# Editing an antibody Fv against a Ferriphaselus tail assembly chaperone

The target is a tail assembly chaperone from Ferriphaselus, possibly just one domain of it.

Target sequence: MINGKTITLSGREFVAPPVNWATFKQFKVEFAQIQQGTWTPDFDVMGSIILQALQRNYPELTEAELGKLLDIANIGIAFSAVMNASGFEDRAPGEAPAAVSPSTGTN

The site combines helical surfaces with neighbouring loops, offering hydrophobic side chains, polar groups and exposed backbone. The binder is an antibody Fv.

Starting design: VH: QVQLQESGPELVKPGASVKISCKASGYSFTNSFMSWVKQSNGKSLEWIGIIFPRNGNINYNQKFKGKATLTVDQASSTAYMQLNSLTSEDSAVYYCVRLEMFWDQKAYWGQGTTLTVSS VL: DIVLTQSPSSIYASLGERVTLTCKASQDIQGFLNWFQQKPGKSPKTLIYRAIVLMDGVPSRFSGGGSGQDYSLTISSLEFEDIGIYYCLQAKNRRLTFGGGTRLEIK

Predicted complex (target, then binder):
């Protein structure tokens, strides 16, 4: 199980890992557009990225099965979880990244 | 928690310029868009423009090209809007609006900056 | 540019009534729609994003609906605190457009 964000889709829990290199390559135009701030959100692209990320932890998950779980209400949550796990997370400004050593209780 | 703190009210003379600030906290400044909105007479909403703080790319409403200039300072997580050649028609409340443009598009609003252009 | 047309322009309703506002987009916006409320003298407050997802702290009497070009906001049981103007907003292609607003008043 690859570490990631826990999400619930239509009552089922998933751990959403980051996208892998293969997914990055497949959607390199879309990821470049996201980085440049020019991407127009597309439901089919979002669903494909979500599916490929979840299949890293749930290799038996099919497109048809995920299609029954995703809806207009939850697709943005699922996509945000995958994108945040992949390094597009929202953080408080000014948070000190140099203190991100994995040691607990000290910084 | 997302917070947008705009600069305080401005009273200025016609022909002057003003620079309104919007300090952001509680989210990644470079992973969201910042937009500016004019509200006249407590009702009419007009989009001025949108800036992507990561690279400074801007889309302006054509109506506001030459009137408004949008900038950001990534180091201070602050967006700015300069308004030039002010007239009484520029008297309004100006909002900064943070948007998650790519997947949620949740709008978060600043408290507003009242601009009064008066002789 | 995507035009958002709100209707009705005004609603006068009694406490406890069900109230429905509509927002029609000039093209398919795939549920990428915000609803926000503005009370007199106050800044706007987002109630709903992604057409149907409530912001944290928004009462459950508010709900969103619709897809494609046709969207609605429903208040299941009107309360005094619901007085204000309601707007829809979309930001596709990094250009914001707003509905004309619906003014809600208590009889």
């Amino acid at each position: 199980m690859i570490n990631g964000k826990t999400i619930t889709l239509s009552g089922r829990e998933f751990v959403a890992p980051p996208v892998n290199w293969a997914t990055f390559k497949q959607f390199k135009v879309e990821f470049a557009q996201i980085q440049q701030g020019t991407w127009t959100p597309d439901f089919d692209v979002m669903g494909s990225i979500i599916l490929q990320a979840l299949q890293r932890n749930y290799p038996e998950l099919t497109e048809a099965e995920l299609g029954k779980l995703l809806d207009i209400a939850n697709i943005g949550i699922a996509f945000s979880a995958v994108m945040n796990a992949s390094g597009f997370e929202d953080r408080a400004p000014g948070e000190a990244p140099a203190a991100v050593s994995p040691s607990t209780g000290t910084n | 928690q997302v917070q947008l703190q705009e600069s305080g009210p401005e009273l200025v003379k016609p022909g002057a310029s003003v620079k309104i600030s919007c300090k952001a906290s509680g989210y990644s400044f470079t992973n969201s868009f910042m937009s500016w909105v004019k509200q006249s007479n407590g009702k009419s909403l007009e989009w001025i423009g949108i800036i992507f703080p990561r690279n400074g790319n801007i889309n302006y409403n054509q109506k506001f090209k030459g009137k408004a200039t949008l900038t950001v300072d990534q180091a201070s997580s602050t967006a700015y809007m300069q308004l030039n050649s002010l007239t009484s028609e520029d008297s309004a409340v100006y909002y900064c609006v943070r948007l998650e443009m790519f997947w949620d598009q949740k709008a978060y609003w600043g408290q507003g900056t009242t601009l009064t252009v008066s002789s | 540019d995507i035009v958002l047309t709100q209707s009705p322009s005004s609603i006068y309703a009694s406490l406890g009534e069900r109230v429905t506002l509509t927002c029609k987009a000039s093209q398919d916006i795939q549920g990428f729609l915000n609803w926000f409320q503005q009370k007199p003298g106050k800044s706007p407050k987002t109630l709903i994003y992604r057409a149907i997802v409530l912001m944290d702290g928004v009462p459950s009497r508010f709900s969103g609906g619709g897809s494609g070009q046709d969207y609605s906001l429903t208040i299941s049981s009107l309360e005094f605190e619901d007085i204000g103007i309601y707007y829809c907003l979309q930001a596709k292609n990094r250009r914001l457009t707003f509905g004309g607003g619906t003014r809600l008043e208590i009889k």

Structures and outcomes here are all computed, so every verdict comes from a prediction and none from an assay. Binder residues are marked heavy or light and numbered sequentially along each chain, not by an antibody scheme; unmarked residues belong to the target. Each round edits the best design so far, called the parent.

1. The first edit is heavy p.Phe52His, in CDR-H2, where the phenyl ring rests against Gln36 and Gly37. The variant's predicted binding underperforms the parent's. The model cannot place it reliably, so its contacts are unknown. Histidine is smaller and more polar, and probably covers this loop less well. The parent stays.

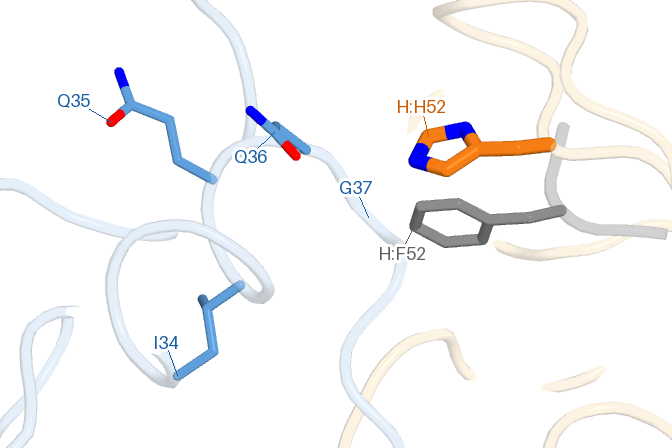
Heavy p.Phe52His beside target Gln36 and Gly37, with the old side chain gray, the new one orange and target residues blue. These views use one predicted model apiece and draw its polar contacts as dashes; only those that persist from model to model count as bonds in the text.

2. This round combines heavy p.Asp104His + light p.Phe32Tyr. The aspartate, in CDR-H3, only grazes Gly76, while the CDR-L1 phenylalanine lies against Pro41. With both engineered in, the target is expected to find the binder a looser partner. No dependable pose emerges. One edit removes a negative charge and the other adds a hydroxyl to a nonpolar contact, but this round cannot divide the blame. Neither is kept.

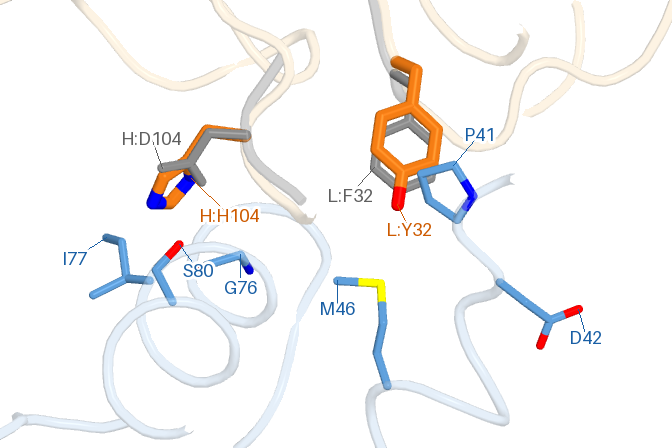
Heavy p.Asp104His + light p.Phe32Tyr, laid onto the parent's pose, near target Pro41 and Gly76.

3. Next comes heavy p.Phe52Arg + light p.Arg94Tyr. Heavy Phe52 covers Gln36 and Gly37; light Arg94, in CDR-L3, hydrogen-bonds to the Gly37 backbone and leans on Thr38. The complex is predicted to form less readily, and its geometry is uncertain. Both edits alter contacts with one short stretch of the target, so either could be responsible. The pair is dropped.

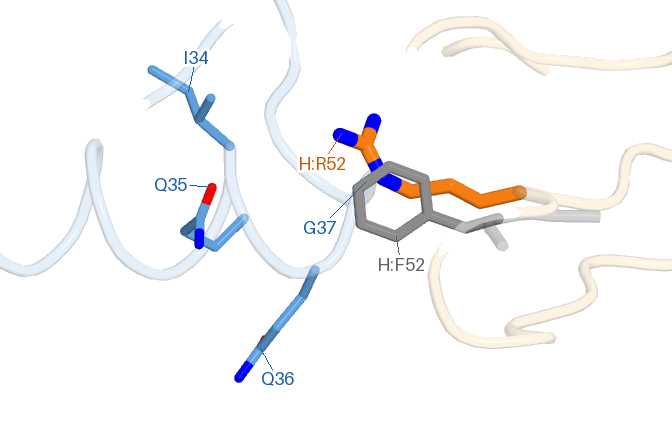
Heavy p.Phe52Arg, one of this round's edits, near target Gln35, Gln36 and Gly37.

4. Here heavy p.Phe52Arg is tested alone, again replacing the ring over Gln36 and Gly37. Its modelled binding falls far below the parent's, with no trustworthy pose. Together with the histidine result, this suggests that the position prefers a nonpolar face to a polar or charged group. Why the double edit suffers less is unexplained. Heavy Phe52 stays.

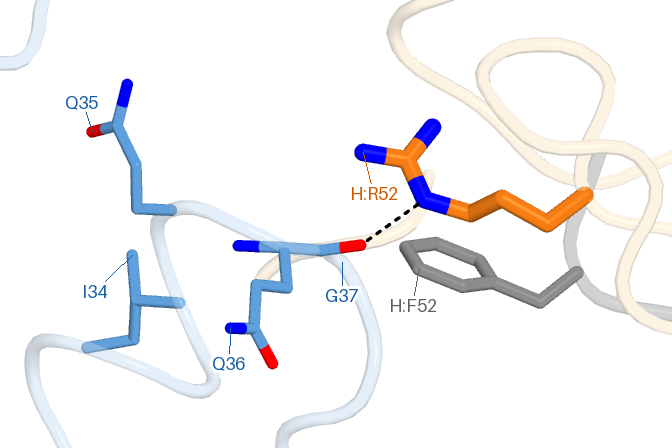
Heavy p.Phe52Arg with target Ile34, Gln35, Gln36 and Gly37.

5. The edit light p.Arg94Met replaces the side chain that meets the Gly37 backbone and Thr38. The target is predicted to find this variant a looser partner, and the model settles on no clear arrangement. Methionine retains a long, flexible chain but lacks arginine's charge and hydrogen-bond donors, so length alone seems insufficient. The edit is discarded.

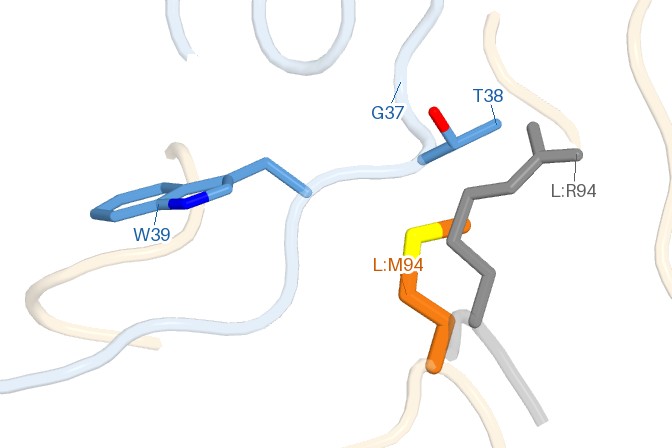
Light p.Arg94Met beside target Gly37, Thr38 and Trp39.

6. This round pairs heavy p.Asn31Asp + light p.Arg94Tyr. Heavy Asn31, in CDR-H1, hydrogen-bonds to the Glu89 backbone, and light Arg94 holds Gly37 and Thr38. The complex is expected to form less readily, and no reliable contacts can be read. Aspartate loses an amide donor and brings negative charge toward acidic Glu89 and Asp90, while tyrosine removes a flexible cation. Either could hurt, and neither is carried forward.

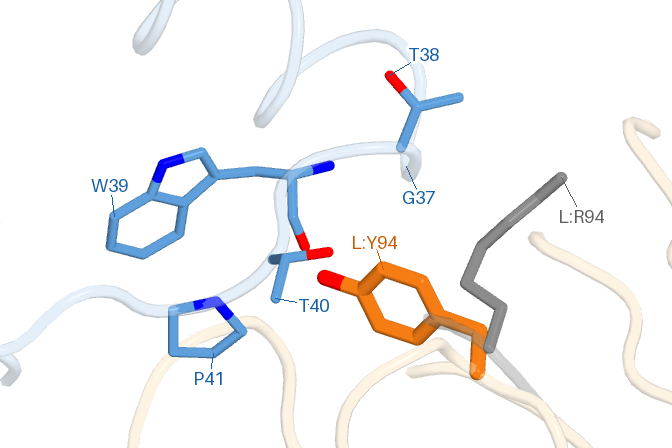
Light p.Arg94Tyr, with the variant laid onto the parent's pose, near target Gly37, Thr38 and Trp39.

7. The edit heavy p.Phe33Ser changes a CDR-H1 ring that sits against Gly37. The variant's computed binding underperforms the parent's by a wide margin. Its placement is unresolved, but serine is probably too short to reach the loop and replace the lost contact with one of its own. The parent is unchanged.

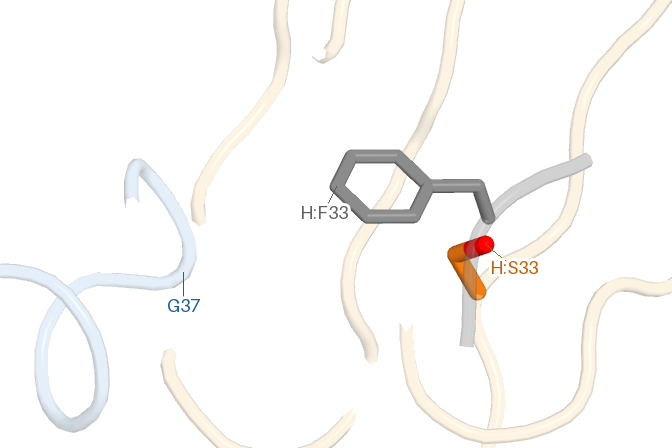
Heavy p.Phe33Ser opposite target Gly37.

8. Now light p.Phe32Tyr is made by itself, at the ring that meets Pro41. The prediction is a looser partner for the target, without a credible pose. Since the only addition is a hydroxyl, the site may be too snug or too nonpolar for it. This edit could account for the loss in round 2, though that does not clear its companion. Light Phe32 stays.

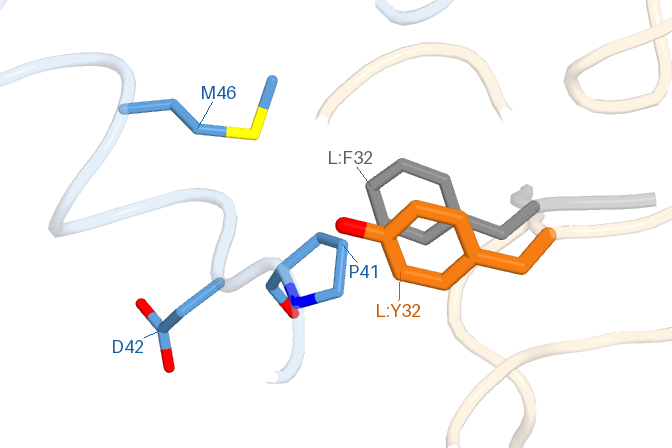
Light p.Phe32Tyr, laid onto the parent's pose, near target Pro41, Asp42 and Met46.

9. The edit heavy p.Ser28Arg lengthens a CDR-H1 residue that just brushes Asp90 and Arg91. The complex is predicted to form more readily. The pose shifts, and the arginine hydrogen-bonds to the Arg91 backbone. Its reach probably turns a marginal contact into a useful one, and its charge may suit the nearby acidic residues. This variant becomes the parent.

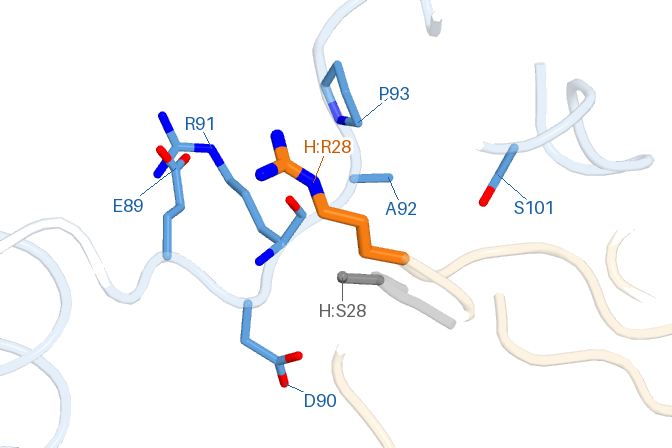
Heavy p.Ser28Arg beside target Glu89, Asp90, Arg91 and Ala92.

10. Next is heavy p.Met101Trp, at a CDR-H3 position in faint contact with Ile34. The variant's predicted binding parallels the parent's. The tryptophan finds no lasting contact with the target, although heavy Trp103 gains a hydrogen bond to Ser80. Extra bulk apparently offers little when it engages nothing. The edit is not kept.

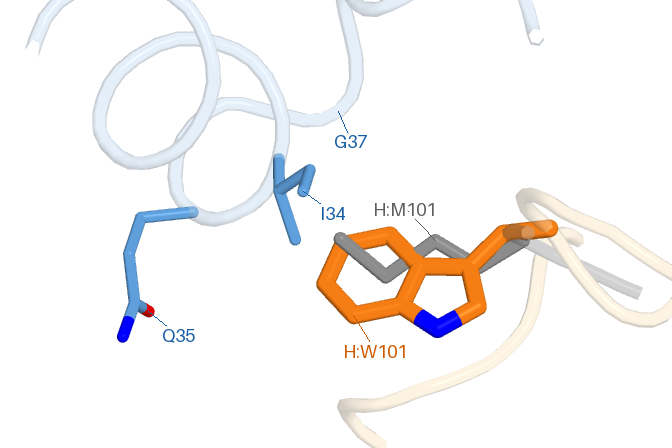
Heavy p.Met101Trp near target Ile34, Gln35 and Gly37.

11. This round makes light p.Arg50His + light p.Arg94Lys. Light Arg50, in CDR-L2, hydrogen-bonds to the backbone of Ile72 and Ala73, and light Arg94 engages Gly37 and Thr38. The target is expected to find the binder an essentially unchanged partner. In a shifted pose, the histidine only skims Ile72, and the lysine bonds to the Trp39 backbone. Heavy Trp103 gains contact with Pro41, while heavy Arg54 loses its bond to the Gln35 backbone. Gains and losses may cancel. Unlike methionine or tyrosine, lysine preserves a flexible, positive donor, which may be why it is tolerated here. The parent stays.

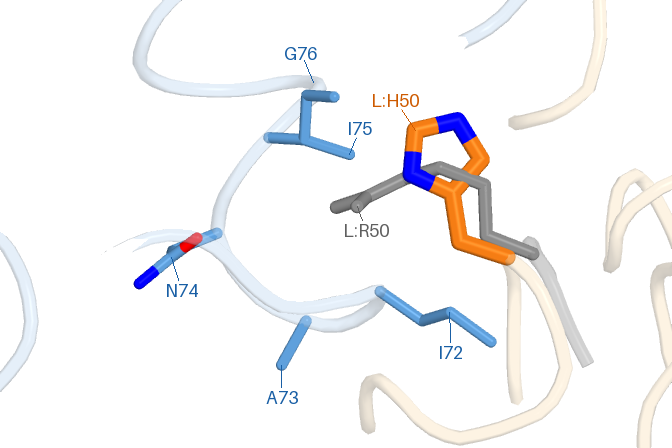
Light p.Arg50His, one of this round's edits, beside target Ile72, Ala73 and Asn74.

12. The edits are heavy p.Tyr27Arg + light p.Ile52Val. The CDR-H1 tyrosine scarcely reaches Ala92, and the CDR-L2 isoleucine rests on Ala73 in the current parent. The complex is predicted to form more readily. The pose moves: the arginine lightly skirts Asp90 through Pro93, the valine fits against Ile72 and Ala73, and heavy Trp103 bonds to Ser80. Heavy Arg98 loses a salt bridge with Asp90, but heavy Glu100 also escapes an unfavorable closeness to that same acid. Relieved repulsion or a better fit could explain the gain, and neither edit can be credited alone. Both enter the parent.

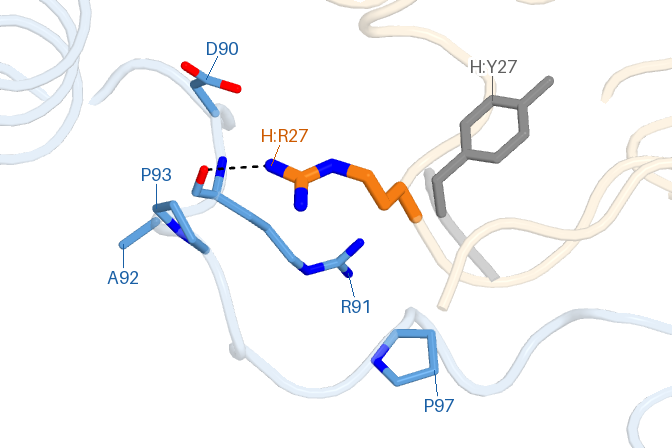
Heavy p.Tyr27Arg, one of this round's edits, near target Asp90, Arg91, Ala92 and Pro93.

13. The edit heavy p.Phe33Gln returns to the ring lying against Gly37. The variant's modelled binding outperforms the parent's. Glutamine hydrogen-bonds to the backbone of Gly37 and Trp39. As the pose adjusts, heavy Phe52 moves from Gln36 and Gly37 to Thr38, heavy Arg54 trades a bond with Gln35 for one to the Ile34 backbone, and heavy Arg28 settles against Arg91. The contrast with serine, tested in an earlier parent, suggests that this position needs reach, and that a polar group helps when it can meet the backbone. This becomes the parent.

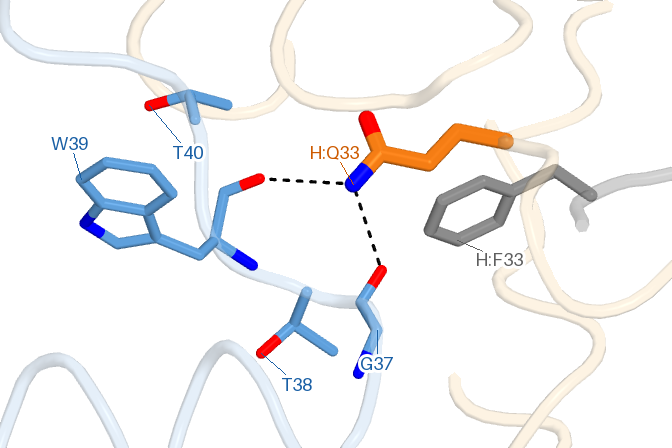
Heavy p.Phe33Gln beside target Gly37, Thr38 and Trp39.

14. Here heavy p.Asp104Ser alters the aspartate at the edge of Gly76. The target is predicted to find this a much looser partner, and the model offers no firm pose. So slight a contact does not explain so large a loss. The aspartate may instead support the shape of CDR-H3 or its charge balance, and it is retained.

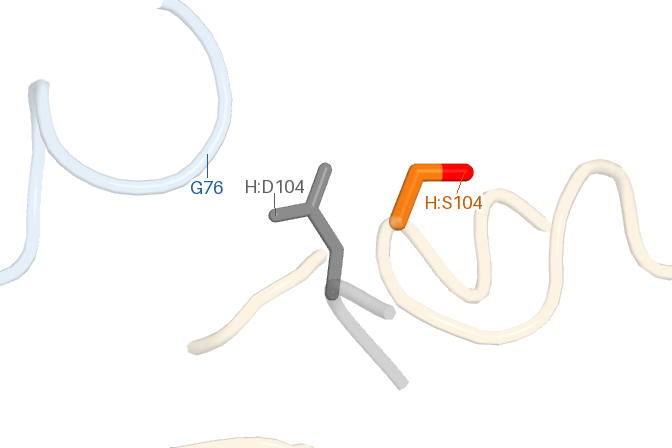
Heavy p.Asp104Ser near target Gly76.

15. This round combines heavy p.Met101Trp + light p.Leu96Trp, in CDR-H3 and CDR-L3, where neither old residue touches the target consistently. The complex is expected to form about as readily as the parent's. Heavy Trp101 grazes Ser80, and light Trp96 stays out of steady contact. The pose shifts, returning heavy Phe52 from Thr38 to Gln36 and Gly37. Heavy Asn55 gains a bond to the Gln36 backbone, while heavy Gln33 loses its bond to Trp39 and heavy Arg28 its packing against Arg91. The added bulk seems only to reshuffle contacts, and neither edit is kept.

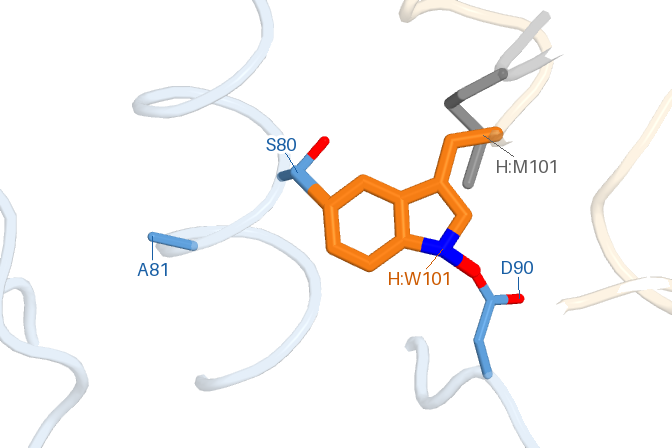
Heavy p.Met101Trp, one of this round's edits, near target Ser80, Ala81 and Asp90.

The best design is the one from round 13, carrying heavy p.Tyr27Arg + heavy p.Ser28Arg + heavy p.Phe33Gln + light p.Ile52Val. Its predicted binding is far better than that of the starting design, and its interface is modelled with confidence.

Final design: VH: QVQLQESGPELVKPGASVKISCKASGRRFTNSQMSWVKQSNGKSLEWIGIIFPRNGNINYNQKFKGKATLTVDQASSTAYMQLNSLTSEDSAVYYCVRLEMFWDQKAYWGQGTTLTVSS VL: DIVLTQSPSSIYASLGERVTLTCKASQDIQGFLNWFQQKPGKSPKTLIYRAVVLMDGVPSRFSGGGSGQDYSLTISSLEFEDIGIYYCLQAKNRRLTFGGGTRLEIK

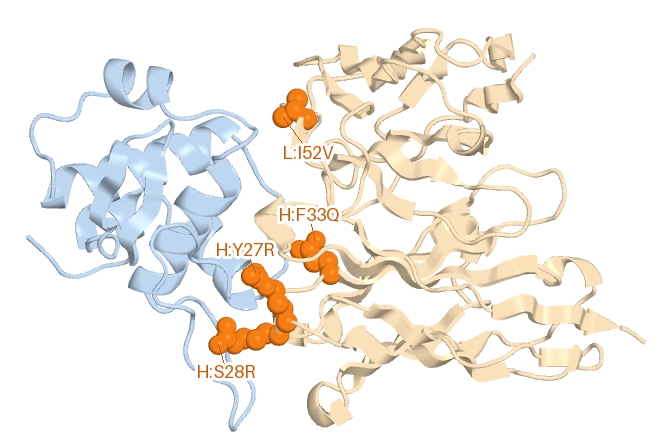
The whole final complex, with the target pale blue, the binder pale orange and side chains that differ from the start as orange spheres.

What, then, does this target want? Along Ile34 to Trp39, the predictions favor side chains long enough to hydrogen-bond with backbone: glutamine at heavy 33, arginine at heavy 54 and a positive donor at light 94. They also favor phenylalanine at heavy 52 beside Thr38, and at light 32 against Pro41, Phe43, Met46 and Ile72.

Heavy Phe102 and Trp103 supply the central aromatic contacts, covering Ile34, Gly37, Trp39, Phe79 and Met83 between them, although no round tests them. Light Val52 and Val53 meet the Ile72 and Ala73 patch, where light Arg50 binds backbone. Around Asp90, the predictions favor positive donors: heavy Arg28 reaches its backbone, and heavy Arg54 forms a salt bridge.

The predictions argue against histidine or arginine at heavy 52, serine at heavy 33 or 104, tyrosine at light 32, and an uncharged replacement at light 94. Tryptophan at heavy 101, alone or with another at light 96, brings no expected gain.